# Reading an antibody interface with a Nocardia acyl carrier protein

The starting design is an antibody Fv that sits against the C-terminal helix and tail of its target, an acyl carrier protein from Nocardia. Every structure and outcome here reflects a computed view of the interface, and none is a laboratory measurement.

Target sequence: MTERFTIQTLREILGEHVGVDIAPGELAAADRLTMEELGVDSLAVFEIQSVVQGDFGVTLPAALLEMTGAQVVRYVDRYVNGEAA

Starting design: VH: QVQLQQSGPRLVRPSQTLSLTCAISGDSVNTEDNYWSWIRQSPSRGLEWLGRTEYLGKFFNDYAVSVKSRITVNPDTSRNQFTLQLNSVTPEDTALYYCARTNGEFGGPLFDYWGQGTLVTVSS VL: QSALTQPASVSGSPGQSITISCTGTSSDIGEYDYVTWYQQHPDKAPKVLLYYVDERPSGVSSRFSGSKSGNTASLTISGLQAEDQADYHCSSEDDNYAVVFGGGTKLTVL

Structure prediction before any mutation:
Amino acid sequence: MTERFTIQTLREILGEHVGVDIAPGELAAADRLTMEELGVDSLAVFEIQSVVQGDFGVTLPAALLEMTGAQVVRYVDRYVNGEAA
Amino acid sequence: QVQLQQSGPRLVRPSQTLSLTCAISGDSVNTEDNYWSWIRQSPSRGLEWLGRTEYLGKFFNDYAVSVKSRITVNPDTSRNQFTLQLNSVTPEDTALYYCARTNGEFGGPLFDYWGQGTLVTVSS
Amino acid sequence: QSALTQPASVSGSPGQSITISCTGTSSDIGEYDYVTWYQQHPDKAPKVLLYYVDERPSGVSSRFSGSKSGNTASLTISGLQAEDQADYHCSSEDDNYAVVFGGGTKLTVL
Repeated sequence: MTERFTIQTLREILGEHVGVDIAPGELAAADRLTMEELGVDSLAVFEIQSVVQGDFGVTLPAALLEMTGAQVVRYVDRYVNGEAA
Repeated sequence: QVQLQQSGPRLVRPSQTLSLTCAISGDSVNTEDNYWSWIRQSPSRGLEWLGRTEYLGKFFNDYAVSVKSRITVNPDTSRNQFTLQLNSVTPEDTALYYCARTNGEFGGPLFDYWGQGTLVTVSS
Repeated sequence: QSALTQPASVSGSPGQSITISCTGTSSDIGEYDYVTWYQQHPDKAPKVLLYYVDERPSGVSSRFSGSKSGNTASLTISGLQAEDQADYHCSSEDDNYAVVFGGGTKLTVL
């Protein structure tokens, strides 16, 4: 309900819905890589956006491929749980 | 090189508002890469995170529960700075105040750049 | 709310290894891997040693290592040196996105 969206949450989405596998020992490095560098292509962008919208109610930016794992995690987490200034 | 320069008064009377400014060089307060916090340190309480502001298409703020009713953190993109306002201070708010950057490239609260610190005394 | 729990002080001799514990709850250290360790020398701001439990930033000696088990994170300093004498702080984030610090540990090198 108020559970945070984390890098592990993103890893699960990428593995289950996109076929991008990130080893558990590589999560910190994945924080720093863009979605494109992790192997997400433009078709997979649509799938990720659909899953995140459906599960969390957040519309990810069109420029998703240029976002790092840390940026995606923070974006979803703050829009679900953050307070706007 | 990123630098955080603090300014503001060092003596504040009880019931007044504590106001501090953190000026940023080498980075931007509205970058989506990093985000900005106020932290204080006292002998009795140690390090204490007070709040942050971060930009993700718009600014979001988070505040520690202990000060949430009294604190505001304001980003200012035109001056490339962010401010702390802590209302209704008491002597328990006496502390060394730091501003700090959280590096958004890494997961978790990684404060990689800190201001020089401002010792604020709350006393009549 | 409550700080993370650290021992108030630890000591060791040059060349030895020491470990500093940082205990939280299932809502912070237990649930998330957002543990960061800081070194603080007198009159200076804290400096990052480790993040994400056990990752070292560029420029930090491999003598510093970290681990986590359950609700407790640990910082290990091997090959202790005189300049390691400092205060050490741990931090994490909780379910409310608040940063939580430990009370700090004073390391004395004898």

Residues are numbered sequentially along each chain, not by an antibody scheme. Heavy-chain E54 and light-chain E93 form salt bridges with target R74, while heavy-chain D62 pairs with target R78. In CDR-H2, heavy-chain L56, K58 and F60 cover the stretch around target Y75, R78 and Y79, and the backbone hydrogen-bonds to the target's tail. Heavy-chain D33 makes a hydrogen bond to target Q71, as does light-chain Y97 to target D77.

## The helix face at target Q71 and the patch at D31 and R32

How does heavy-chain D33F affect the thermodynamic favourability of binding? It is predicted to go up. The aspartate in CDR-H1 offers a hydrogen bond to target Q71, whereas phenylalanine lies against both Q71 and Y75. These residues are one helical turn apart, and covering them with a ring plausibly gains more than a polar bond that competes with water. The edit is carried forward.

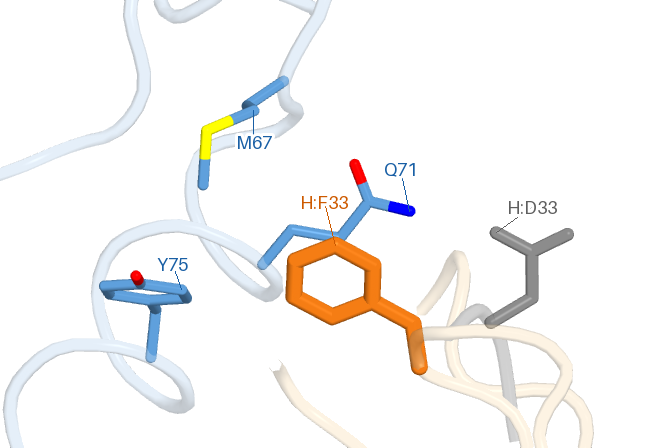
Heavy-chain D33F, with the old side chain in gray, the new one in orange, and target M67, Q71 and Y75 in blue. Each close-up shows one of several predicted models, with close polar atoms joined by dashes; the discussion ignores those that don't recur across predictions.

What does light-chain Y34N mean for target engagement? Engagement is predicted to stay about the same. In the best design so far, this CDR-L1 tyrosine rests against target D31 and hydrogen-bonds to it, while asparagine finds no lasting partner. Other contacts come and go, including a new hydrogen bond from heavy-chain Y35 to target R74, so the loss may be minor or offset. The tyrosine stays.

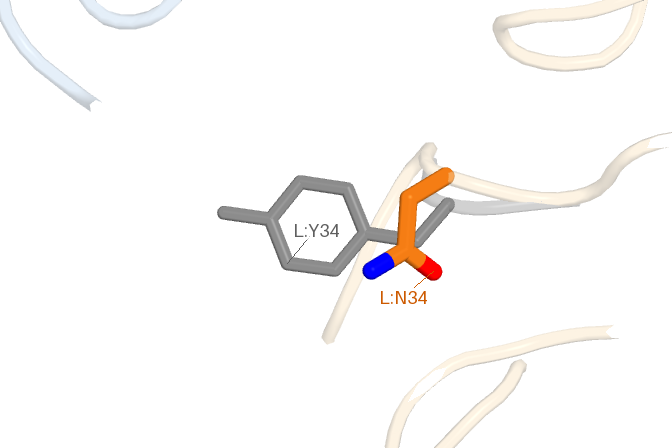
Light-chain Y34N, with the old binder laid onto the new pose and no target residue close enough to be drawn.

Does heavy-chain G107F weaken binding? Yes, it is predicted to. This CDR-H3 glycine only grazes target D31 and A70, and phenylalanine presses against both, as well as V73. However, light-chain Y34 no longer nestles against target D31, and heavy-chain K68 loses its salt bridge to target E83. The ring may crowd its neighbours, or the loop may need glycine's flexibility. Added contact is no guarantee of a better design, and G107 is retained.

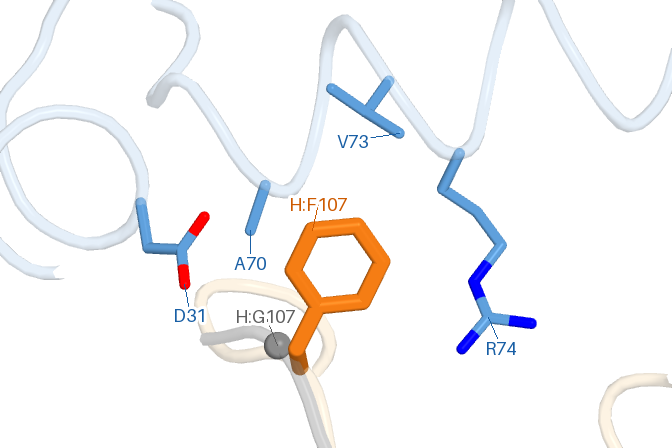
Heavy-chain G107F beside target D31, A70, V73 and R74.

What happens to the favourability of binding with heavy-chain F33G? In the model, it goes down. Without a side chain, the position loses its hold on target Q71 and Y75. Contacts also shift elsewhere, with light-chain Y34 letting go of target D31, but the simplest reading is that the helix face is left uncovered. The design keeps F33.

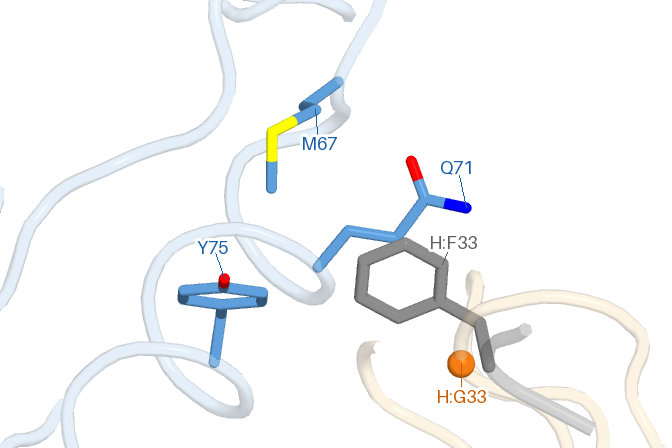
Heavy-chain F33G with target M67, Q71 and Y75.

What consequence would you predict for target engagement from light-chain E55K? Little or no change is expected. The CDR-L2 glutamate lies against target R32 in a salt bridge, and lysine puts a positive charge beside that arginine instead. The contacts alone would suggest a penalty. Perhaps water screens this pair enough that it contributes little, and the variant is not carried forward.

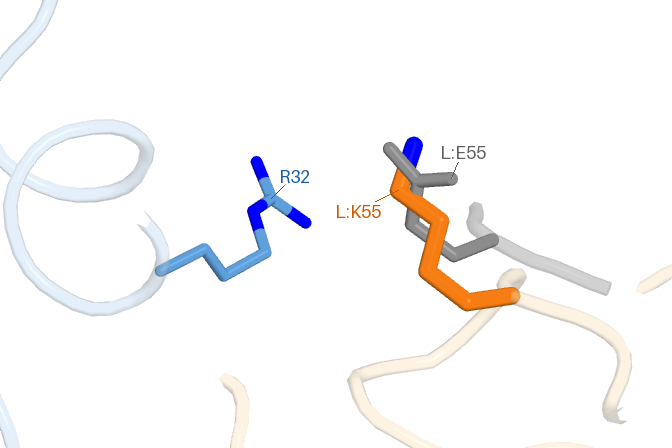
Light-chain E55K next to target R32.

## The loop at target T68 and the surface around Y75

Does heavy-chain E105K weaken binding? No, it is predicted to strengthen it. Both residues make a backbone hydrogen bond from CDR-H3 to target T68, but lysine also settles against that threonine. Its long hydrocarbon stem may suit this loop, and no new salt bridge appears to explain the gain. Elsewhere, heavy-chain F60 reaches target A84, and heavy-chain K68 parts from target E83. This variant becomes the best design so far.

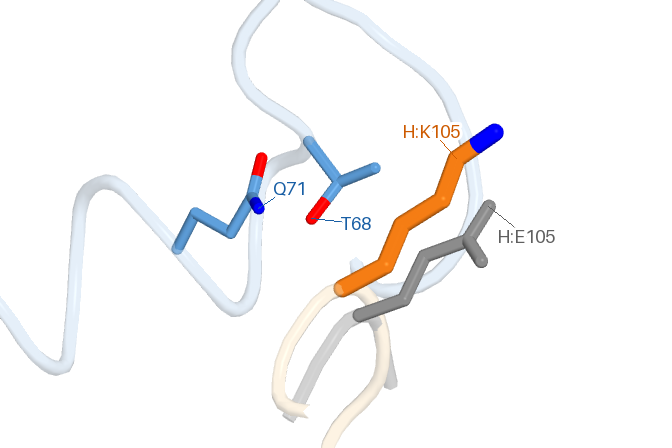
Heavy-chain E105K with target T68 and Q71.

How is the thermodynamic favourability of binding affected by heavy-chain E32L? The computed favourability rises. Glutamate at this CDR-H1 position has no consistent contact with the target, and leucine merely brushes target Y75, so the contacts explain little. One possibility is that an uncharged side chain is a better neighbour for the nonpolar contact made by heavy-chain F33. The edit joins heavy-chain D33F/E105K in the design.

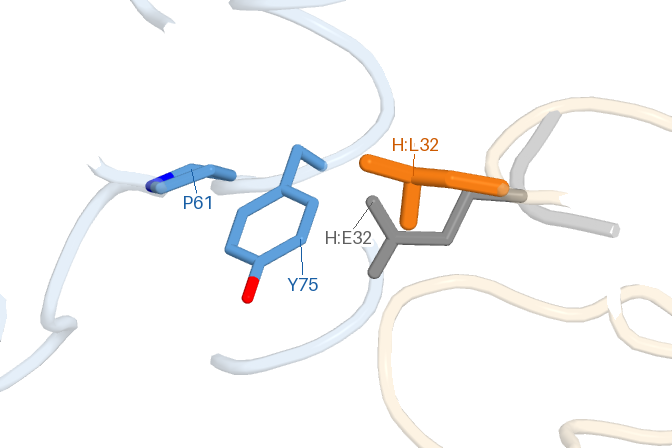
Heavy-chain E32L near target P61 and Y75.

With heavy-chain L32 and K105 in place, what does heavy-chain F33G do to target engagement? Weaker engagement is predicted. The ring now touches target M67 as well as Q71 and Y75, and glycine holds none of them. The leucine next door apparently cannot stand in for it, so F33 remains.

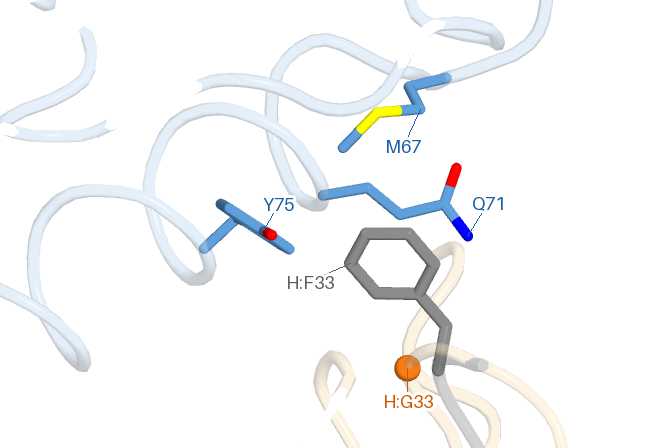
Heavy-chain F33G in this background, with target M67, Q71 and Y75.

Does heavy-chain F33L weaken binding? Yes, modelled binding is weaker. Leucine keeps contact with target M67 and Q71 but loses Y75. New contacts elsewhere, including heavy-chain L32 against target P61, do not make up the difference. Aspartate, glycine and leucine all miss target Y75 and all fare worse than phenylalanine, which suggests that reaching this tyrosine with a ring matters. Phenylalanine is kept.

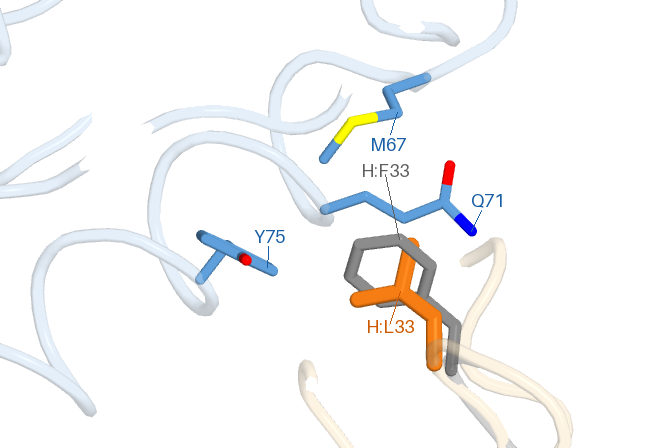
Heavy-chain F33L beside target M67, Q71 and Y75.

## The target's tail and the helix from R74 to Y79

How does the favourability of binding respond to heavy-chain N61Y? It is predicted to be essentially unaffected. In the best design so far, this CDR-H2 asparagine only skims target R78, E83 and A85. Tyrosine leans on A85 and forms a backbone-to-backbone hydrogen bond with E83, but heavy-chain F59 loses its own backbone bond to target A85. This looks like an even trade along the tail, and N61 stays.

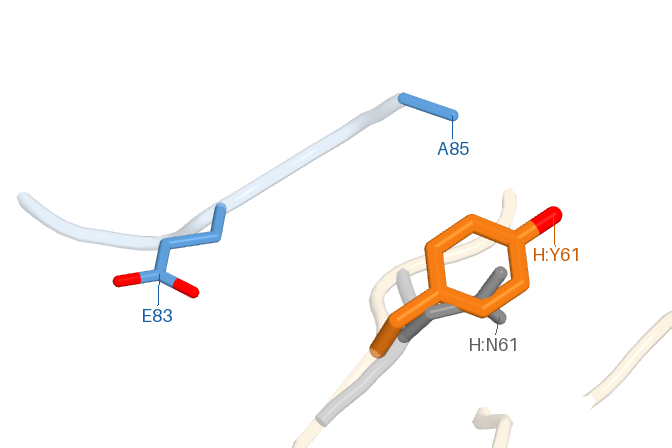
Heavy-chain N61Y with target E83 and A85.

What should light-chain Y97F do to target engagement? The prediction is for about the same engagement. The CDR-L3 tyrosine lies along target R74 and R78 and hydrogen-bonds to D77. Phenylalanine, lacking the hydroxyl, loses that bond and sits against R74 and D77. A new hydrogen bond from light-chain N96 to target R4 may help compensate. The variant is set aside.

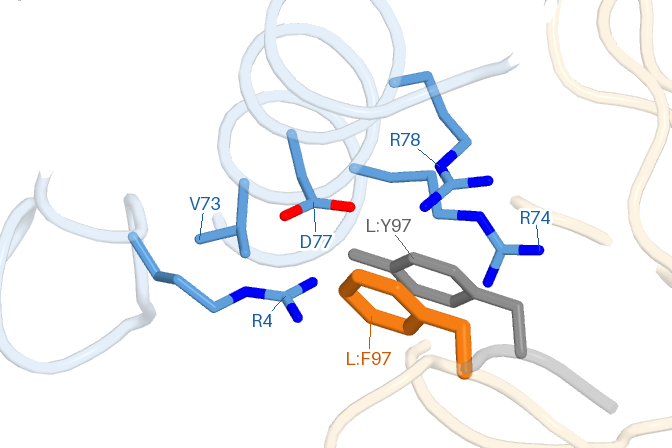
Light-chain Y97F among target R4, V73, R74, D77 and R78.

Does heavy-chain E54K weaken binding? Yes, and the predicted loss is large. The CDR-H2 glutamate forms salt bridges with target R74 and R78, which project from the same side of the helix. With lysine, the binder cannot be placed reliably on the target, so there are no new contacts to interpret. The likely cause is that attraction to both arginines turns into repulsion. E54 is retained.

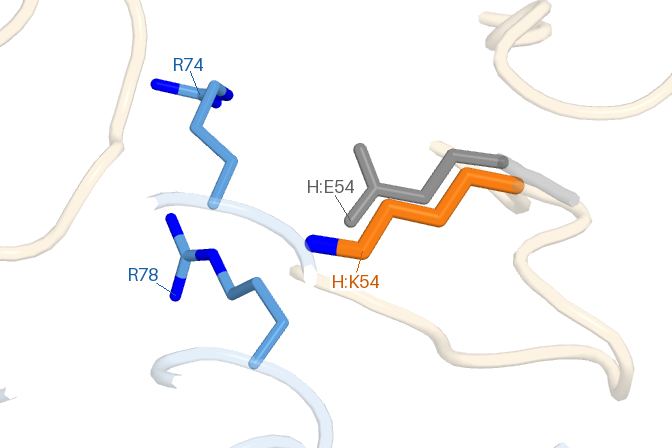
Heavy-chain E54K with target R74 and R78.

What effect does heavy-chain L32F have on the favourability of binding? It stays about level in the model. Phenylalanine, like leucine, makes only glancing contact with target Y75. That fits the idea that this position benefits from being nonpolar, or simply from losing glutamate, and has little use for extra bulk. Leucine stays.

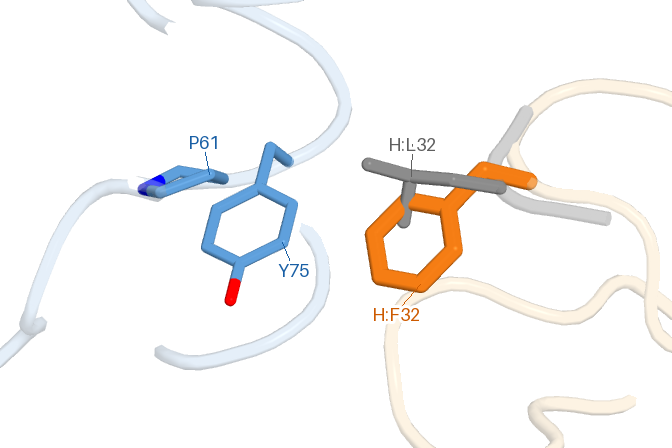
Heavy-chain L32F near target P61 and Y75.

What follows for target engagement from heavy-chain L56K? Far weaker engagement is predicted. The CDR-H2 leucine fits against target Y75 and R78, with a backbone hydrogen bond to Y79. Lysine still touches these residues but loses the hydrogen bond. It also brings a positive charge close to R78, into a spot where it probably has to shed water, which may explain the size of the drop. The design keeps L56.

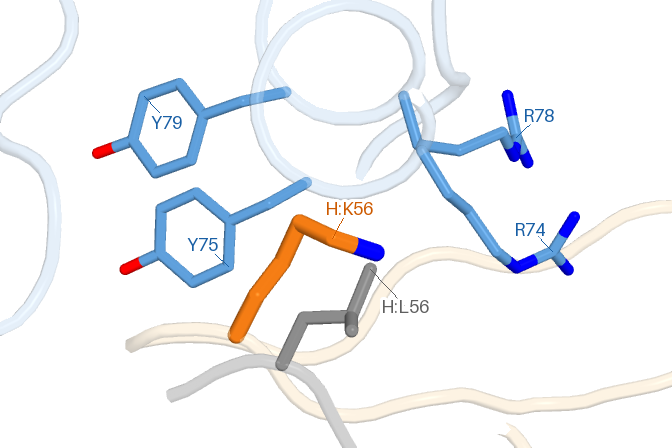
Heavy-chain L56K beside target R74, Y75, R78 and Y79.

Does heavy-chain R52W weaken binding? Yes, according to the prediction. This CDR-H2 arginine sits near target R74 and R78, so removing its charge might seem helpful. Tryptophan, though, makes only faint contact with R74, and the target contacts do not explain the decline. The arginine may help organise nearby acidic binder residues, or the rigid ring may fit poorly. R52 remains.

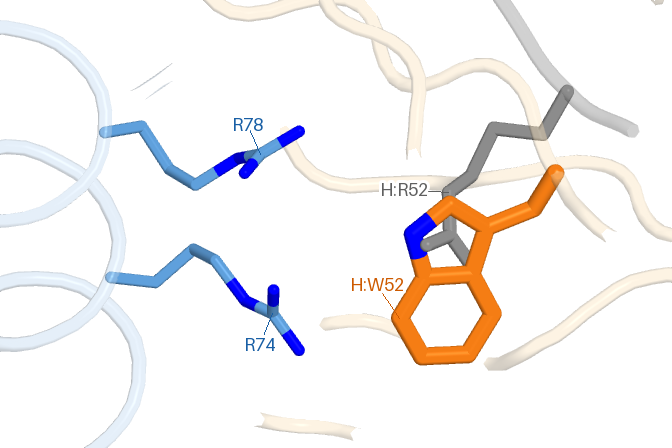
Heavy-chain R52W with target R74 and R78.

## The interface as a whole

The best design overall carries heavy-chain E32L/D33F/E105K and an unchanged light chain. It ranks far above the start in the predictions, and its interface is modelled with moderate confidence.

Final design: VH: QVQLQQSGPRLVRPSQTLSLTCAISGDSVNTLFNYWSWIRQSPSRGLEWLGRTEYLGKFFNDYAVSVKSRITVNPDTSRNQFTLQLNSVTPEDTALYYCARTNGKFGGPLFDYWGQGTLVTVSS VL: QSALTQPASVSGSPGQSITISCTGTSSDIGEYDYVTWYQQHPDKAPKVLLYYVDERPSGVSSRFSGSKSGNTASLTISGLQAEDQADYHCSSEDDNYAVVFGGGTKLTVL

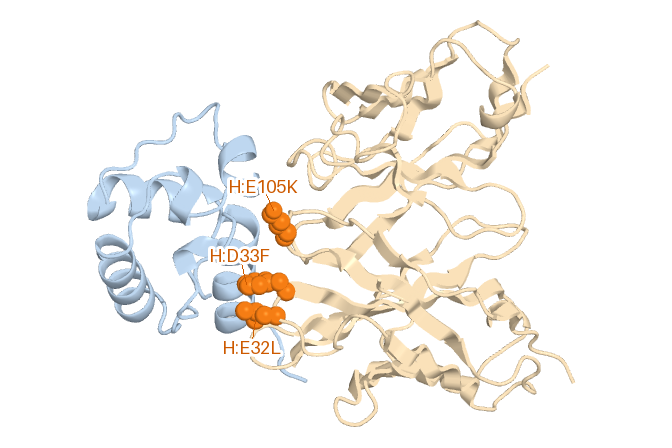
The whole final complex, with the target in pale blue, the binder in pale orange and the side chains that differ from the start as orange spheres.

The predictions favour a binder built around the target's C-terminal helix. Heavy-chain 54 should be acidic to meet target R74 and R78, and heavy-chain 56 should be nonpolar, as leucine is, against target Y75 and R78. Lysine at either position brings the steepest predicted losses. Heavy-chain 33 does best with an aromatic ring spanning target M67, Q71 and Y75, and the smaller side chains tried there fall short.

Around that core, the predictions favour leucine or phenylalanine at heavy-chain 32 and lysine over glutamate at heavy-chain 105, beside target T68. They also favour keeping heavy-chain G107 and R52 over the bulky aromatics tried in their place. Light-chain 34, 55 and 97 and heavy-chain 61 each tolerate the edit tested. The priority is therefore to match the helix's arginines with negative charge, cover its tyrosine face with nonpolar side chains, and avoid adding positive charge there.